# Designing a minibinder for a bacterial RCK domain protein

The target is a bacterial RCK N-terminal domain-containing protein.

Target sequence: MQLIGYDLVPYEQLNFIQSERHICANCLFKFDENLIDIAVKQGVEFSVICEDLSEAIIANATKAKFIICDTKNAKNFVKMAEFYMFDSKIACVIKDSSELEKLANLGVDTAIFTKGIKNGNF

Starting binder sequence: MTLRQAEQNKHRAKRAAQHRVDQLQRRGLSMDQINQDPEVQRLRRAWRQARRELEAAERAARRAQQQ

Backbone model:
Amino acid sequence: MQLIGYDLVPYEQLNFIQSERHICANCLFKFDENLIDIAVKQGVEFSVICEDLSEAIIANATKAKFIICDTKNAKNFVKMAEFYMFDSKIACVIKDSSELEKLANLGVDTAIFTKGIKNGNF
Amino acid sequence: MTLRQAEQNKHRAKRAAQHRVDQLQRRGLSMDQINQDPEVQRLRRAWRQARRELEAAERAARRAQQQ
């Protein structure tokens, strides 16, 4: 499992954005087809917060780096990503290391600590 | 391993795993039955390893550009 925002392990911070004028390297946004289209056309790395499997399928097909989901949904996201061998990584946002065992049991690829996200309220 | 070699290895491993999955799907196996297949499990492990190696090669290439 990869760790983002845990200082003992090197990481790059994800840049949370809410509009296309802020599209940047390593940006993160809630699923939005317009933001995805712009990020792909600019050739920047991006990650997508997905609320359901349909959004995750689209995020993977458009080559999102991380597909971020709620822990309630993580088991189904991981099952689908494993079956279809997603190149995108399934991730969950956590507050501290006490949550790592839960994420490991769910089979997520990446744990993202809140300080691993710039400009986000996670 | 070079970035190109790591990319080729990941693509090859994914194709092998997908081919086995496709065979089992054509036989009418469910997702759960496919996930329990020992050859699928072996091929998926090989794909995950190739994906980790590609990520390591990409990090190394970025560091070399910064020096």

Every structure and binding outcome here comes from computation rather than measurement.

## Around the target's M85–K89 loop

Problem: On binder helix 3, W47 rests against target M85 and F86, R51 bonds to the target's F86 backbone and D109, and E55 pairs with target K89. What does W47F/R51K/E55T do?

Solution: Computed binding stays about level, so the starting design remains the running best. F47 keeps both nonpolar partners, T55 hydrogen-bonds to K89, and K51 reaches the target backbone at F86 and S88 but loses D109. Gains and losses may cancel.

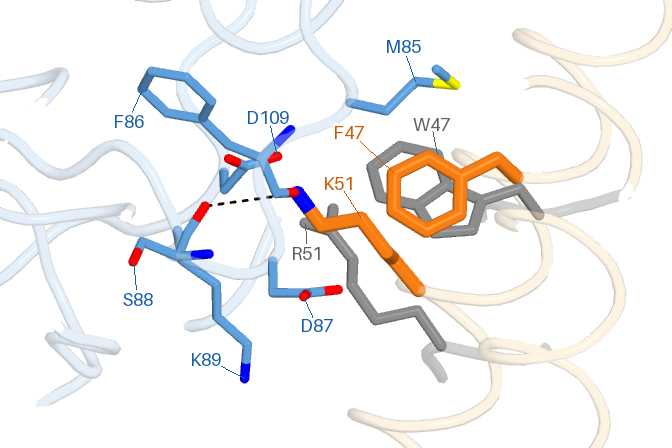
R51K and W47F near target M85–K89 and D109, with old side chains gray, new ones orange and target residues blue. Each close-up shows one of several predicted models, with close polar atoms joined by dashes; the text follows the consensus of the predictions, so the two can differ.

Problem: On binder helix 1, K14 pairs with target D87 and bonds to the M85 backbone, while A17 touches M85. N35, on helix 2, grazes target K79 and F83. How does K14L/A17I/N35A fare?

Solution: It ranks far worse, and no reliable binding pose emerges. Losing the lysine's polar bonds or crowding M85 with isoleucine could be responsible.

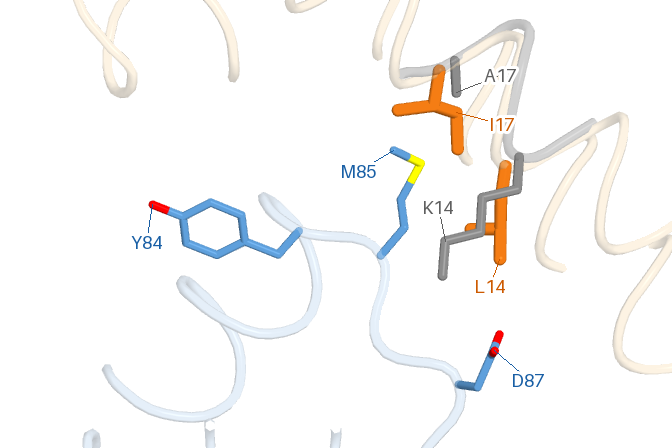
K14L and A17I, overlaid on the earlier pose, beside target Y84, M85 and D87.

Problem: Binder K10, on helix 1, forms a salt bridge with target D87, W47 covers target M85 and F86, and E55 bridges to target K89. What follows from K10N/W47F/E55R?

Solution: The calculation disfavors it and leaves the binder's placement uncertain. Removing salt bridges while setting arginine near the positive K89 is a plausible cost.

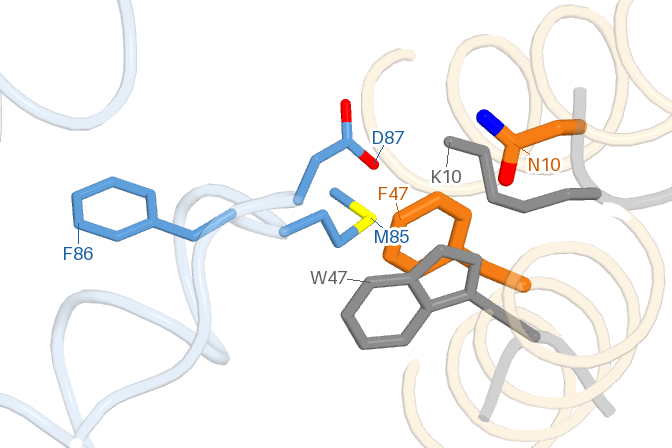
W47F and K10N with target M85, F86 and D87.

Problem: Binder K14 holds target M85 and D87, and R48 on helix 3 pairs with target E82. What about K14R/R48Q?

Solution: The ranking hardly moves, and the changes are set aside. R14 keeps M85 but not the D87 bridge, Q48 has no lasting partner, and binder R51 loses its backbone bond. The contacts do not explain why these losses are tolerated.

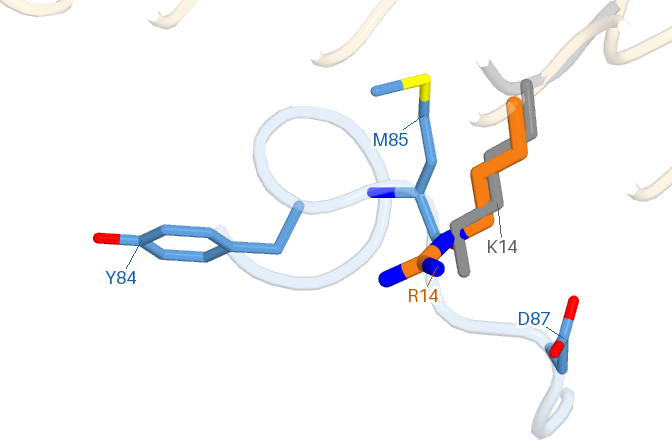
K14R beside target Y84, M85 and D87.

Problem: Binder K14 engages target M85 and D87, Q25 on helix 1 leans on target F83, and R51 holds target F86 and D109. Where does K14M/Q25R/R51E rank?

Solution: It ranks worse, with no dependable pose. Glutamate would face the acidic D109, so repulsion may contribute, though this step cannot separate the changes.

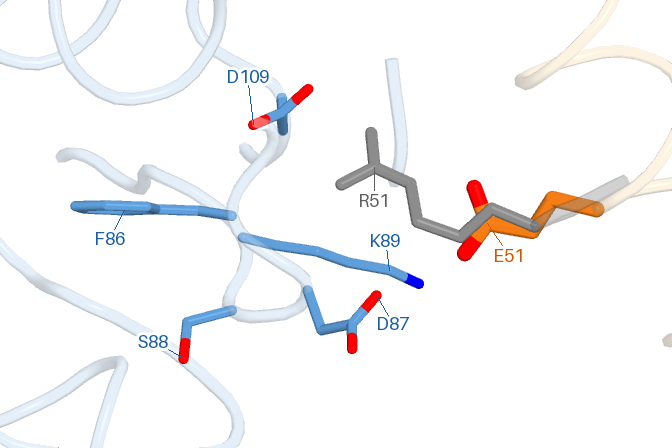
R51E with target F86–K89 and D109.

## Target F83 and the neighboring loop

Problem: Binder M31, on helix 2, lies against target K79 and F83. W47 meets target M85 and F86, and R51 meets F86 and D109. How does M31F/W47L/R51H compare?

Solution: It is predicted to weaken binding, and its contacts cannot be trusted. Histidine, short and mostly neutral, probably cannot replace the bridge to D109, and leucine removes an aromatic face.

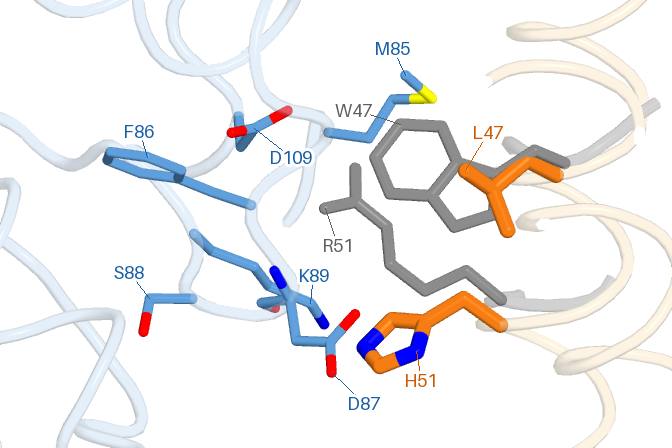
R51H and W47L near target M85–K89 and D109.

Problem: Binder D32, on helix 2, forms a salt bridge with target K79. What does D32H do alone?

Solution: Computed binding is essentially unchanged, so D32 stays. H32 finds no steady partner, while binder N35 replaces V21 against target F83 and binder R44 loses its bond to the target's E82 backbone. The K79 bridge appears dispensable.

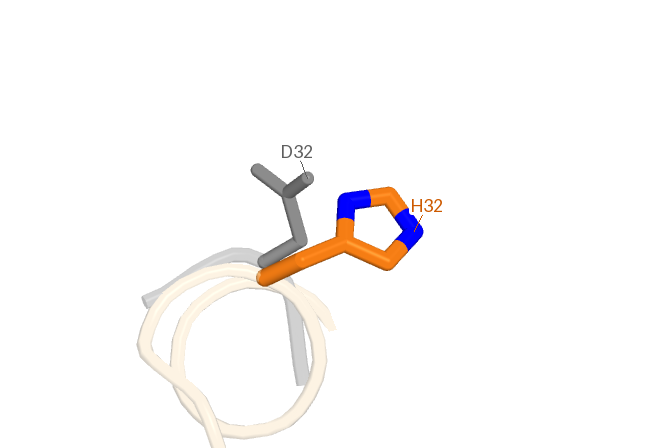
D32H, with the old binder overlaid on the new pose and no target residue near enough to draw.

Problem: Binder K10 and E55 pair with target D87 and K89 respectively, and N35 brushes target F83. What comes of K10M/N35H/E55Q?

Solution: Computed binding goes down, and the pose is unresolved. As in step 3, both salt bridges are removed, which suggests that at least one is useful.

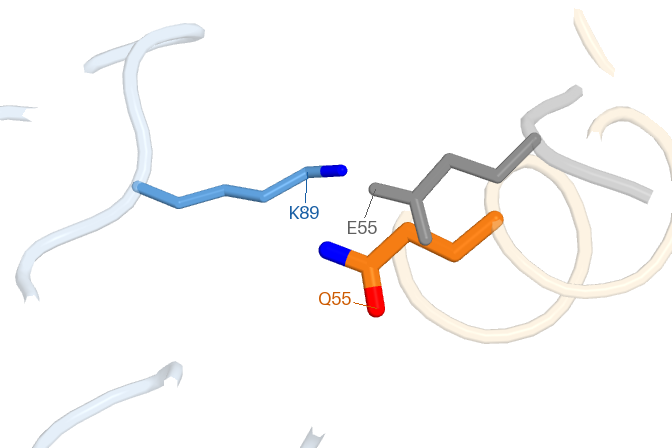
E55Q beside target K89.

Problem: Binder Q18, on helix 1, touches target M85, W47 covers M85 and F86, and E55 pairs with target K89. How does Q18E/W47A/E55L fare?

Solution: The set is predicted to destabilize the complex, and no clear arrangement emerges. Alanine may leave the nonpolar M85 and F86 poorly covered.

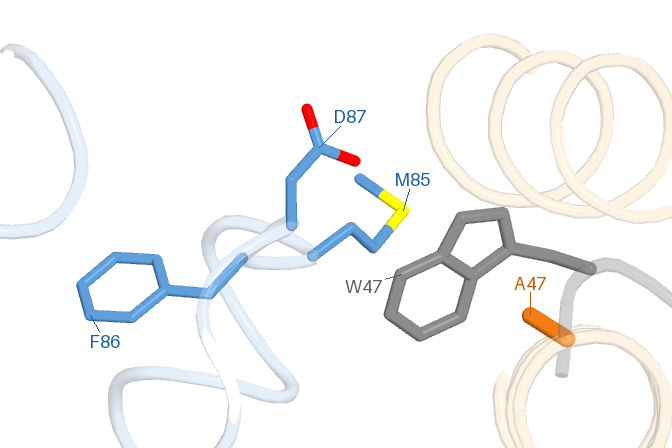
W47A with target M85, F86 and D87.

## Helix 3 and the target's E82 and D109

Problem: Binder A17 sits against target M85, while R48 and E55 bridge to target E82 and K89. What does A17G/R48K/E55T do?

Solution: It ranks better and becomes the running best. K48 both lies against E82 and pairs with its charge, T55 hydrogen-bonds to K89, and G17 scarcely reaches M85. Binder W47 shifts from target F86 to E82, and K14 and R51 lose their backbone bonds. A closer fit around E82 may help, but no single change can be credited.

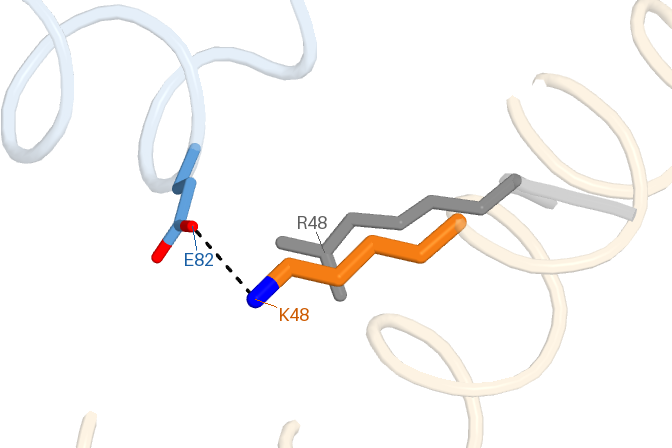
R48K beside target E82.

Problem: Binder N35 now rests on target F83, and K48 and R51 pair with target E82 and D109. What about N35G/K48Q/R51M?

Solution: The calculation strongly disfavors it and finds no convincing pose. Both acids lose their positive partners, a likely penalty, and glycine may loosen helix 2.

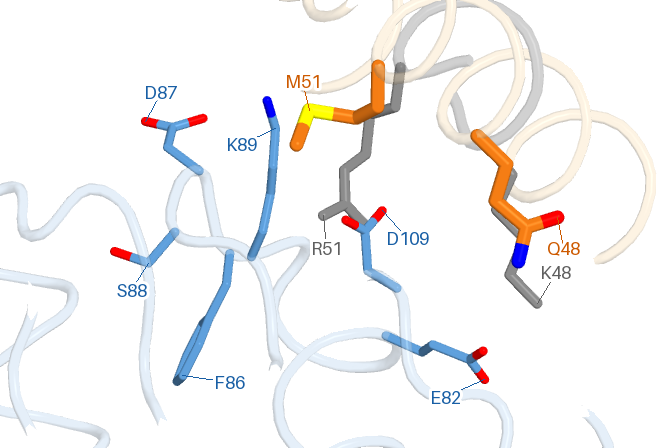
R51M and K48Q near target E82, F86–K89 and D109.

Problem: On binder helix 3, L43 skims target M85, R44 bonds to the target's E82 backbone, and R51 pairs with target D109. Where does L43I/R44Y/R51Y land?

Solution: Computed binding falls sharply, with the placement in doubt. Tyrosines offer these acids no positive charge, and their rigid rings may fit poorly.

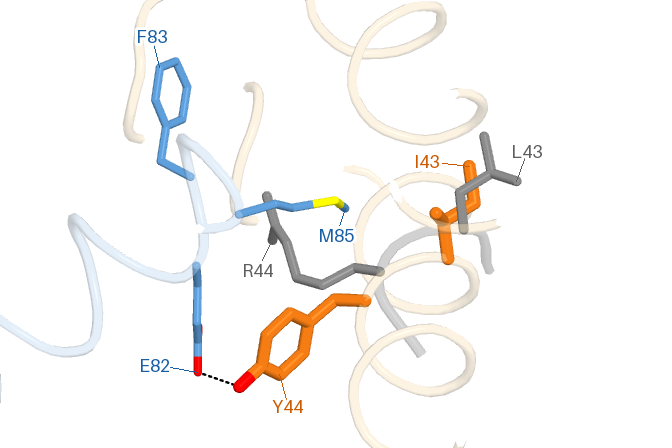
R44Y and L43I with target E82, F83 and M85.

Problem: Binder R51 still bridges to target D109. What happens with R51K alone?

Solution: It ranks worse, so arginine stays. Yet K51 keeps the bridge and adds a hydrogen bond to the target's F86 backbone, so the contacts do not account for the result.

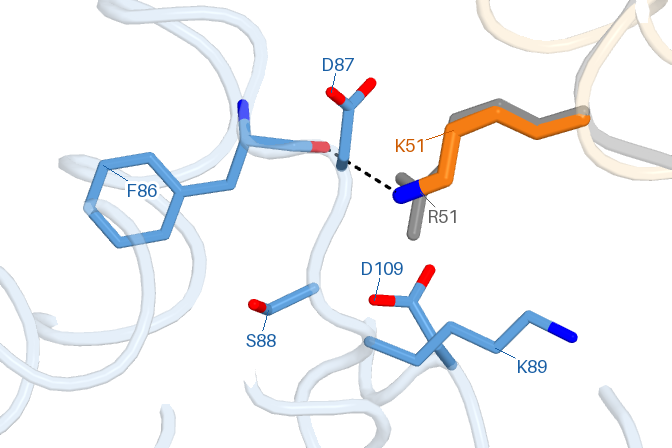
R51K near target F86–K89 and D109.

## The target surface from E82 to D109

Problem: Binder H11, on helix 1, has no regular partner, M31 touches target F83, and W47 lies on target E82 and M85. How does H11E/M31T/W47F compare?

Solution: It is predicted to strengthen binding, and all three changes enter the running best. F47 covers target M85 and F86, T31 keeps F83, and binder R51 regains its F86 backbone bond. E11 sits near target D87, a like charge. The smaller ring may suit the loop, but W47F also appears in steps 1 and 3 without a gain, so its share is uncertain.

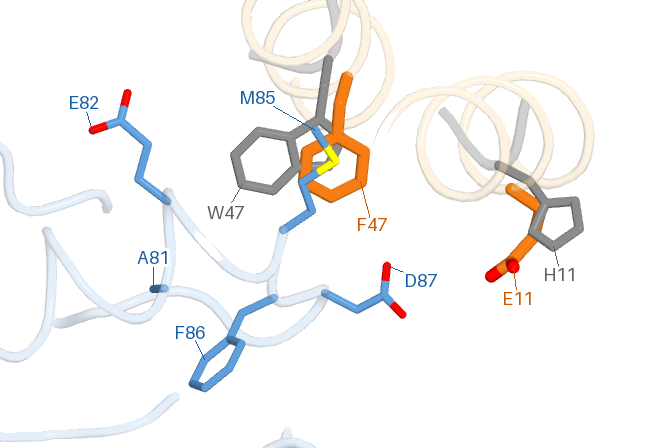
W47F and H11E with target A81, E82 and M85–D87.

Problem: Binder R44 now bonds to the backbone of target E82 and F83 and presses against both, as well as M85. What does R44Q do?

Solution: The calculation favors it, and Q44 joins the running best. Glutamine keeps only the E82 backbone bond, while binder D32 regains its bridge to target K79. A backbone bond needs no charge, so a smaller neutral donor may serve with less crowding.

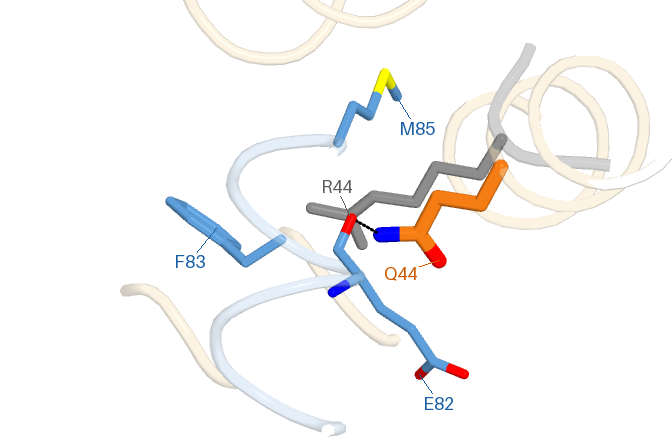
R44Q beside target E82, F83 and M85.

Problem: Binder R51 now bonds to the target backbone at F86 and S88, touches D87 and pairs with D109. Farther along helix 3, R59 just reaches target Q2 and P10. What follows from R51K/R59G?

Solution: The pair is predicted to stabilize the complex and is carried forward. K51 keeps the backbone bonds and the bridge, G59 has no steady contact, and binder K48 gains a bond to the target's G107 backbone. Binder D32 and R62 lose their bridges to target K79 and E45, and Q44 loses its backbone bond. Since R51K alone ranks worse in step 13, the gain may depend on R59G or on the changes adopted in between.

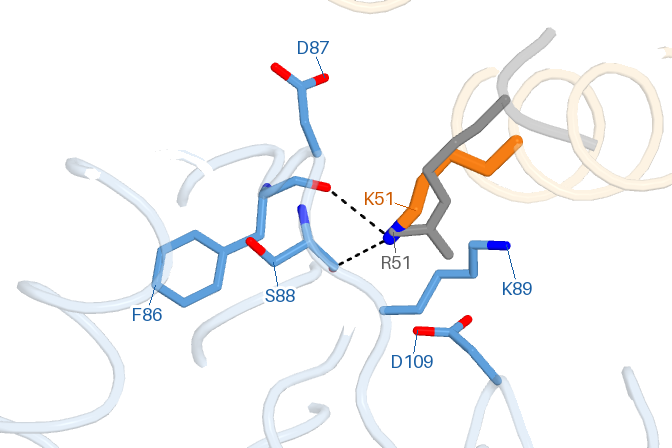
R51K with target F86–K89 and D109.

Problem: Binder K48 pairs with target E82 and bonds to the target's G107 backbone. How does K48L fare?

Solution: Computed binding drops, and lysine stays. L48 only grazes target D109 and can make neither polar bond, which probably explains the loss. Glutamine is tolerated here in step 4, alongside K14R, so the need for charge may depend on the surrounding design.

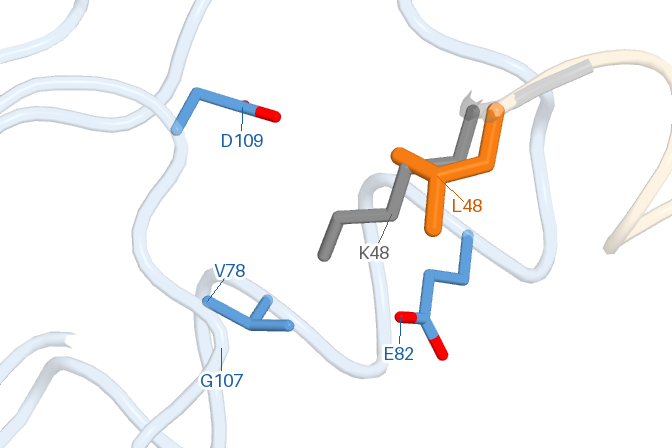
K48L among target V78, E82, G107 and D109.

## The interface as a whole

The best design comes from step 16 and ranks far better than the start. It carries H11E/A17G/M31T/R44Q/W47F/R48K/R51K/E55T/R59G.

Final binder sequence: MTLRQAEQNKERAKRAGQHRVDQLQRRGLSTDQINQDPEVQRLQRAFKQAKRELTAAEGAARRAQQQ

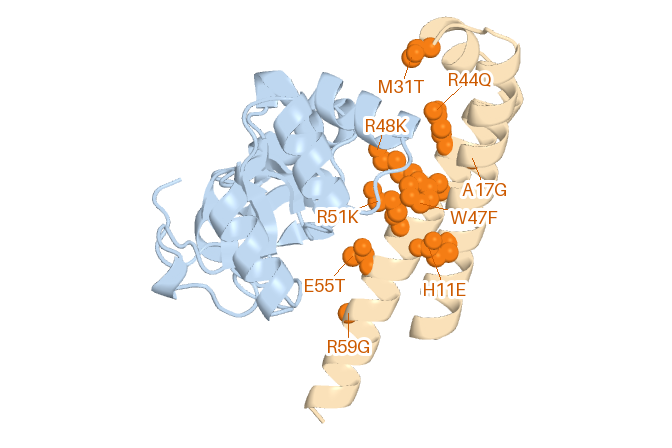
The final complex, with the target pale blue, the binder pale orange and side chains that differ from the start as orange spheres.

The predictions favor a binder that covers the target's nonpolar F83, M85 and F86 and meets the nearby acids with positive side chains. An aromatic residue at binder position 47 covers M85 and F86, with Q18 also on M85, while binder V21, T31, I34 and N35 surround F83. Binder K10 and K14 pair with target D87, K48 with target E82, and K51 with target D109. Whether lysine or arginine is preferred at 51 appears to depend on context. Neutral polar residues suffice at binder positions 44 and 55, with glutamine beside target E82 and threonine bonding to target K89.

The calculation disfavors leucine at binder position 48. It also disfavors every tested combination that removes the positive charge at 10, 14 or 51, or the aromatic ring at 47. None of those losses is tested alone, but they are the first changes to avoid.